User: What is the target, and where does the binder sit on it?

Model: The target is ArsD, the trans-acting repressor of the arsenical resistance operon. A 65-residue minibinder lays its second and third helices against a mostly helical patch and an adjoining loop. Every structure and effect described here is a computer prediction, not a measurement.

User: Here is the target sequence: MKTLMVFDPAMCCSTGVCGTDVDQALVDFSTDVQWLKQCGVQIERFNLAQQPMSFVQNEKVKAFIEASGAEGLPLLLLDGETVMAGRYPKRAELARWFGIPLDKVGLAPSGCCGGNTSCC

And the starting binder: PFPAIPKVLEAMRGDPQRQRNFRRLYDFFIRERSLAAYVLMRKDILQYAPQYVDEFDRFARRVLN

The first round makes the binder substitutions L35I and V39Y in helix 3, where L35 touches target E66 and V39 touches target I65. Do they leave binding intact?

Model: No, predicted binding is badly impaired, and the variant has no reliable placement on the target. Tyrosine may be too bulky beside I65, but the two effects can't be separated. The starting design remains the current lead.

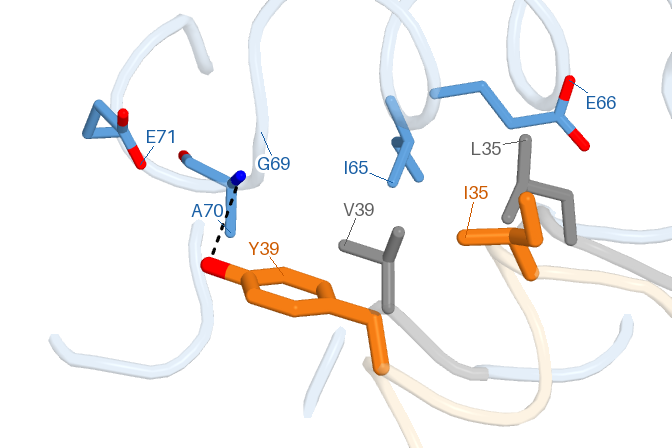
V39Y and L35I, with old side chains in gray, new ones in orange, and target residues including I65 and E66 in blue. Throughout, dashed lines are the polar contacts of just the one model drawn; only those that persist from model to model count as bonds in the text.

User: Does V39I alone, at that same contact with target I65, do anything to binding at all?

Model: Yes, it greatly strengthens predicted binding and gives a new current lead. I39 still rests on I65, and its extra methyl group probably fills the space better without a ring's bulk. The gain comes even though binder N21 loses a hydrogen bond to the backbone of target A49.

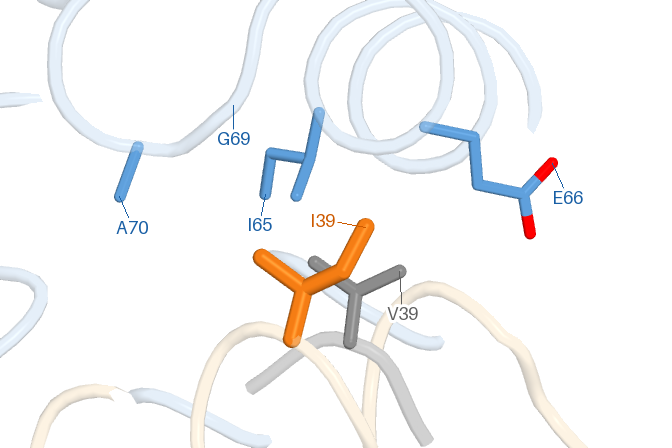
V39I beside target I65, E66 and A70.

User: Binder Q17 in helix 2 touches target Q50, and K43 in helix 3 touches target A70. What do Q17L and K43R do to affinity?

Model: They raise predicted affinity, and both join the current lead. L17 keeps the Q50 contact, while R43 touches A70 and forms a salt bridge with target E71. Nonpolar packing or charge pairing could be responsible, and this round doesn't distinguish them.

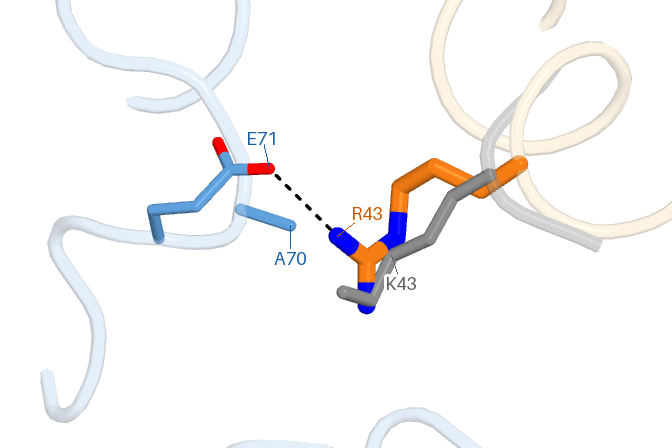
K43R with target A70 and E71.

User: Binder R18 in helix 2 only grazes target A10 and A49, while L35 lies against target E66. Do R18I and L35R leave binding intact?

Model: Yes, and they improve it in the prediction, so both carry forward. I18 settles against A49, R35 stays on E66, and binder A36 gains contact with target I65. Isoleucine plausibly suits the small nonpolar alanine, and arginine the acidic glutamate, though neither can be credited alone.

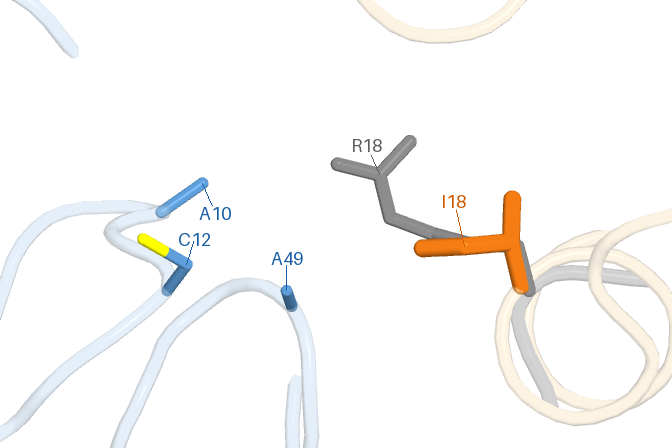
R18I near target A10, C12 and A49.

User: Binder F28 in helix 2 spans target M53, V56 and Q57. Does F28I affect binding at all?

Model: Yes, it sharply weakens modelled binding, so F28 stays. I28 reaches only M53, and the salt bridge from binder R43 to target E71 disappears. The shorter, branched side chain seems unable to cover the surface that the ring does.

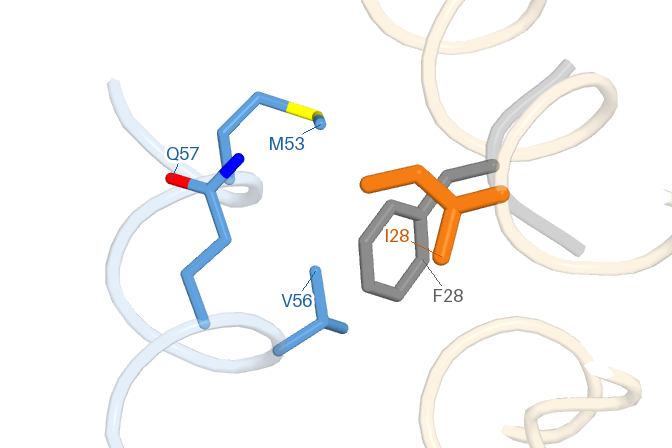
F28I facing target M53, V56 and Q57.

User: Binder L17 touches target Q50, and L40 in helix 3 touches target L48 and V56. What do L17V and L40M do to affinity?

Model: They lower computed affinity a great deal, and neither is kept. V17 still meets Q50, and M40 adds target F55 and I65 to leucine's partners. The contacts don't explain the loss, but they show that touching more residues need not help.

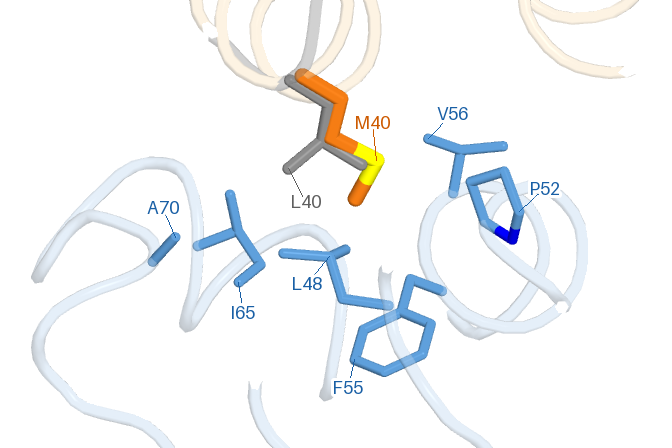
L40M among target L48, F55, V56 and I65.

User: Binder L25 in helix 2 sits against target P52, M53 and V56, while A37 in helix 3 just brushes V56. Does binding survive L25I and A37E?

Model: No, it is predicted to suffer severely, and the current lead stands. No dependable bound arrangement emerges. Isoleucine's branching near the backbone may spoil the fit, or glutamate may bring charge too close to nonpolar V56.

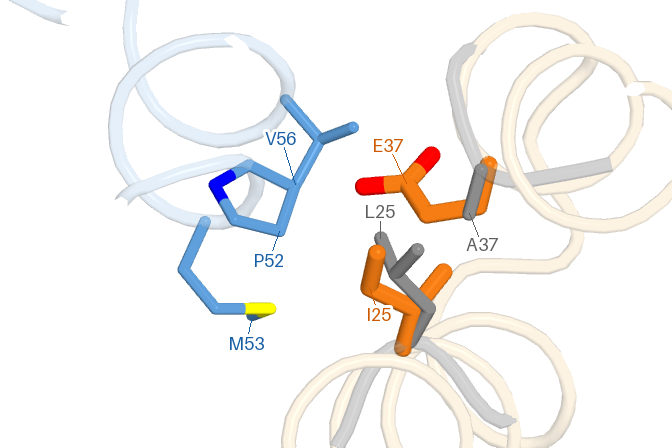
L25I and A37E, overlaid on the earlier design's pose, with target P52, M53 and V56.

User: Binder F29 in helix 2 has no consistent contact with the target. Does F29M do anything to binding?

Model: Not really, it's predicted to be about neutral, and F29 stays. M29 also finds no steady partner, although binder L40 picks up target I65. This position probably tolerates the swap because it lies outside the interface.

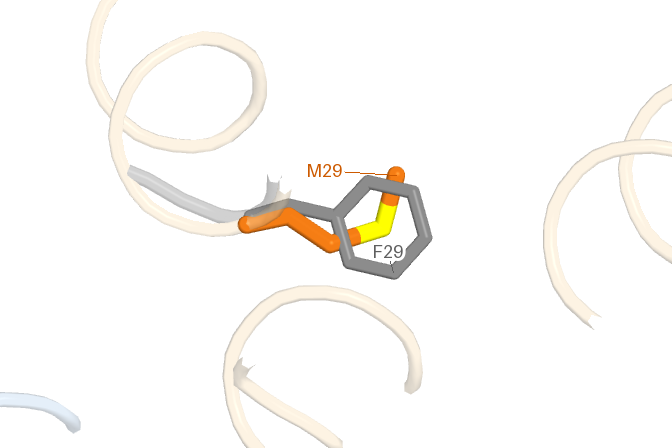
F29M, with no target residue close enough to be drawn.

User: Binder N21 in helix 2 hydrogen-bonds to the backbone of target A49 and Q50 in the current lead, and touches target P52. What does N21Y do to affinity?

Model: It lowers predicted affinity steeply and is dropped. Y21 lies against target A10, L48, A49 and P52 but makes neither hydrogen bond. Binder L25 also loses target M53, and binder A36 loses its packing and backbone hydrogen bond with target E66. The ring appears to remove a polar anchor and shift the binder.

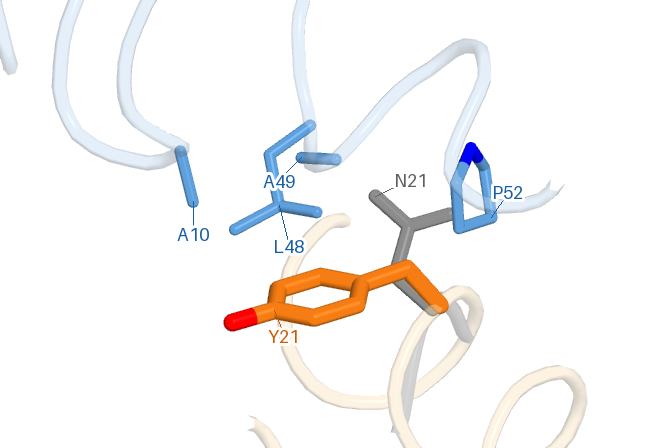
N21Y, with the old binder laid onto the new pose, near target A10, L48, A49 and P52.

User: Does L25A, trimming the leucine that meets target P52, M53 and V56, leave binding intact?

Model: No, modelled binding is heavily impaired, so L25 stays. The variant has no trustworthy docked position. Because this substitution comes alone, it suggests that leucine's nonpolar bulk is a central support of the interface.

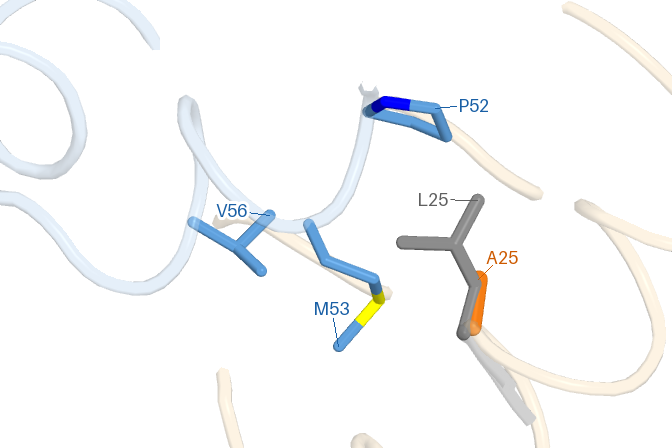
L25A opposite target P52, M53 and V56.

User: Binder F28 covers target M53, V56 and Q57, and L40 meets target L48 and V56. Do F28W and L40Y change binding at all?

Model: Yes, they are expected to weaken it greatly, and both are discarded. The prediction can't place the binder with confidence. Larger rings may overcrowd the area around V56, though either substitution could be the cause.

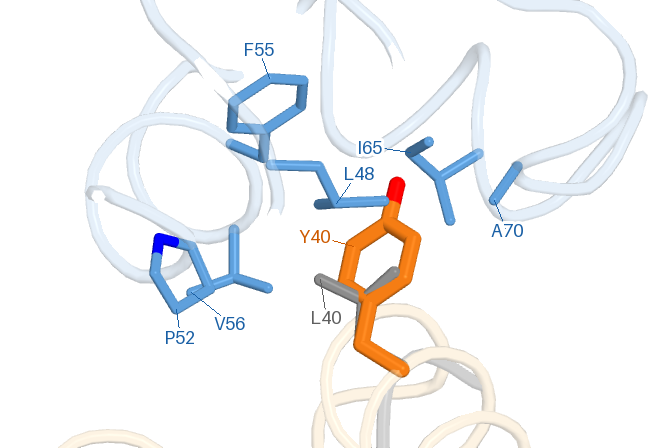
L40Y, overlaid on the earlier design's pose, among target L48, F55, V56 and I65.

User: What does N21D do to affinity, given asparagine's hydrogen bonds to the backbone of target A49 and Q50?

Model: It lowers computed affinity, so N21 remains. D21 still touches target P52, but the hydrogen bonds go, as does binder L17's contact with Q50. Aspartate is about the same size but lacks the amide NH2, so donating hydrogen bonds is probably what matters.

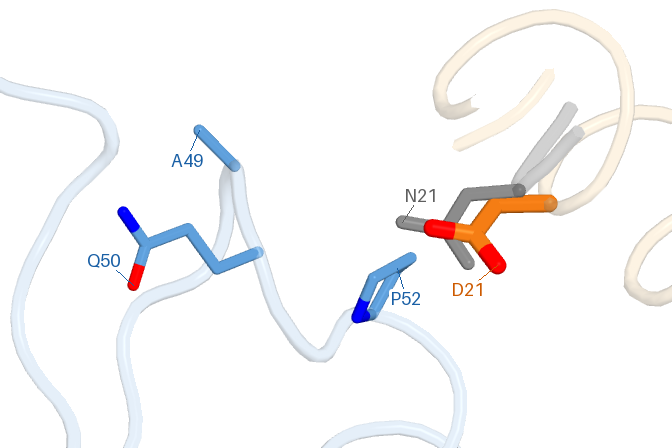
N21D beside target A49, Q50 and P52.

User: Binder L17 rests on target Q50, and F28 on target M53, V56 and Q57. Do L17Q and F28V leave binding intact?

Model: No, they impair predicted binding, and the current lead is unchanged. Q17 hydrogen-bonds to the Q50 backbone, while V28 only skims M53 and V56. Lost ring coverage would agree with the F28I result, although Q17's share is unknown.

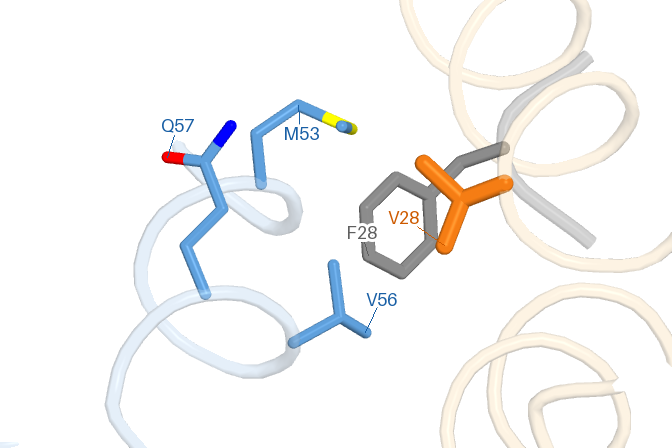
F28V with target M53, V56 and Q57.

User: Binder L25 contacts target P52, M53 and V56, and L40 contacts target L48 and V56. Do L25A and L40K together do anything to binding?

Model: Yes, they drastically weaken it in the prediction, and neither is kept. No credible complex emerges. L25A is already very damaging alone, so this says little about lysine, though a charge among nonpolar residues is usually costly.

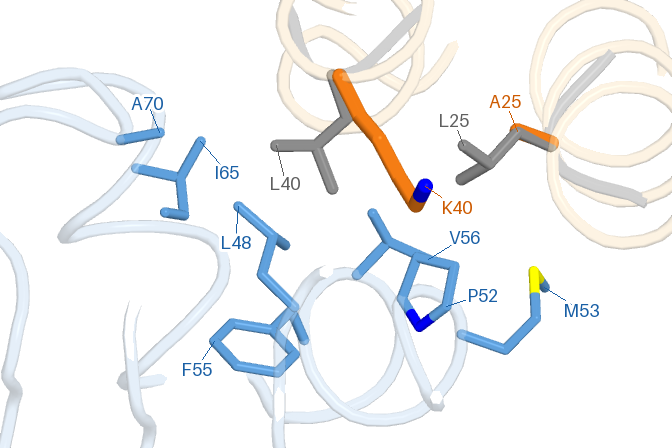
L40K and L25A, overlaid on the earlier design's pose, with target L48, P52, M53 and V56.

User: Binder L17 touches target Q50. Binder A36 in helix 3 nestles among target V56, K62, I65 and E66, with its backbone hydrogen-bonded to E66. What do L17M and A36W do to affinity?

Model: They cut predicted affinity sharply and are left behind. The binder's placement becomes uncertain. Tryptophan probably cannot fit where alanine sits so close to the target, although M17 may contribute.

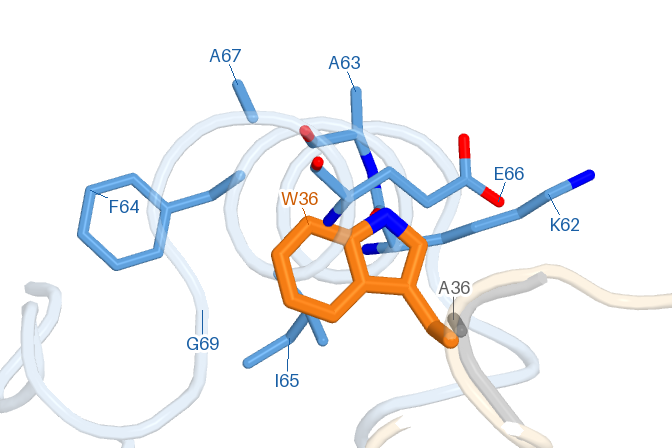
A36W, overlaid on the earlier design's pose, near target K62, I65 and E66.

User: Binder N21 bonds to the backbone of target A49 and Q50, and R24 in helix 2 leans on target M53. Does binding hold up under N21H and R24P?

Model: No, computed binding is far weaker, so the current lead stands. H21 touches target Q50 and P52 and keeps only the Q50 hydrogen bond, while P24 hardly reaches M53. Binder L25 loses M53, and binder R43 loses its salt bridge. Proline may distort the helix, and histidine may replace asparagine imperfectly.

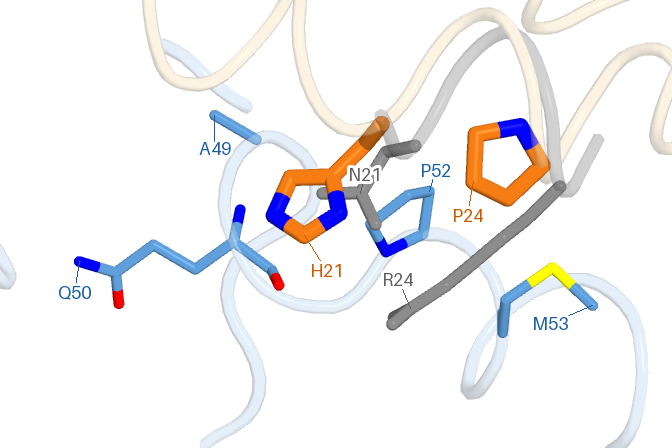
N21H and R24P by target A49, Q50, P52 and M53.

User: With binder R24 on target M53, and A36 tucked against target V56, K62, I65 and E66, do R24F and A36M affect binding at all?

Model: Yes, they severely weaken modelled binding, and neither carries forward. There is no reliable pose to inspect. Crowding at binder position 36 would fit the A36W round too, but neither round isolates that position.

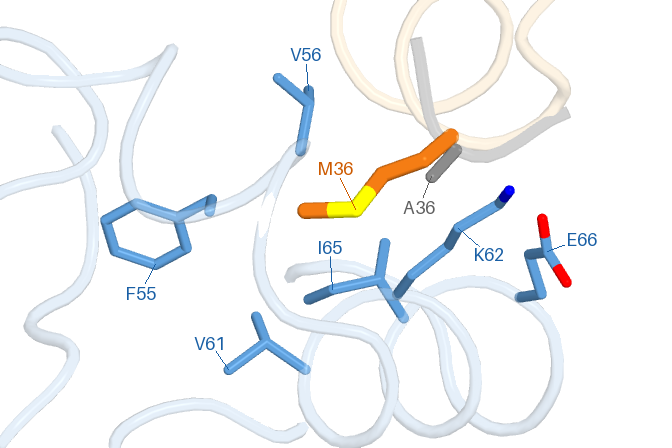
A36M among target V56, K62, I65 and E66.

User: Binder R43 touches target A70 and pairs with target E71. What does R43K do to affinity?

Model: Nothing meaningful; predicted affinity holds steady, and R43 stays. K43 keeps the A70 contact without the salt bridge, so that bridge seems to add little. This hints that Q17L mattered more when it arrived together with K43R.

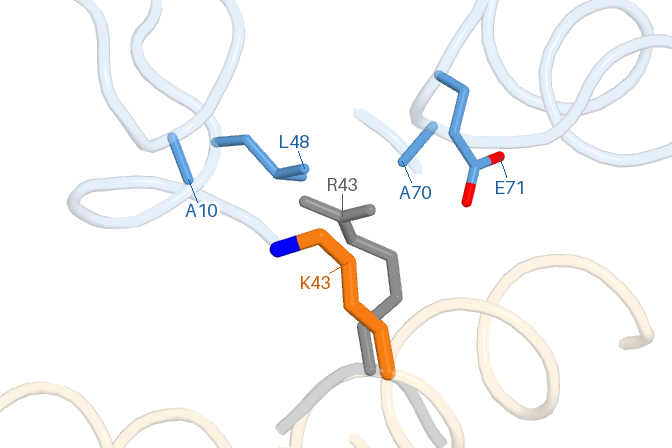
R43K near target A70 and E71.

User: Which design comes out best overall?

Model: The one carrying Q17L, R18I, L35R, V39I and K43R, which has a confidently modelled interface and is predicted to bind far better than the start.

Its sequence is: PFPAIPKVLEAMRGDPLIQRNFRRLYDFFIRERSRAAYILMRRDILQYAPQYVDEFDRFARRVLN

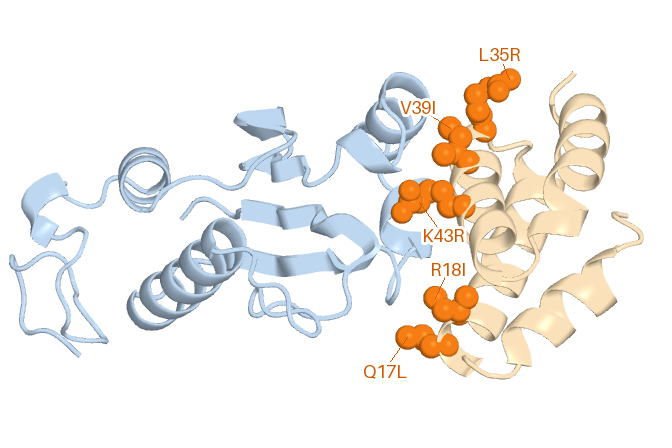
The whole final complex, with the target in pale blue, the binder in pale orange, and side chains that differ from the start as orange spheres.

User: So what does this target want from a binder?

Model: The predictions favor a closely fitted nonpolar core with a polar anchor. On binder helix 2, that means leucine at 25 and phenylalanine at 28 over target M53 and V56, with asparagine at 21 bonding to the backbone of target A49 and Q50. On helix 3, they favor isoleucine at 39 against target I65 and, judging only from paired substitutions, a small alanine at 36 and leucine at 40.

Around the edge, the favored binder has nonpolar L17 and I18, plus R24 on target M53 and R35 by target E66, though their separate contributions are unresolved. Binder position 43 accepts arginine or lysine. The predictions argue against shrinking 25 or 28 and giving up the hydrogen bonds at 21. More tentatively, they disfavor bulk at 36, aromatic rings at 39 or 40, new charge near target V56, and proline within helix 2.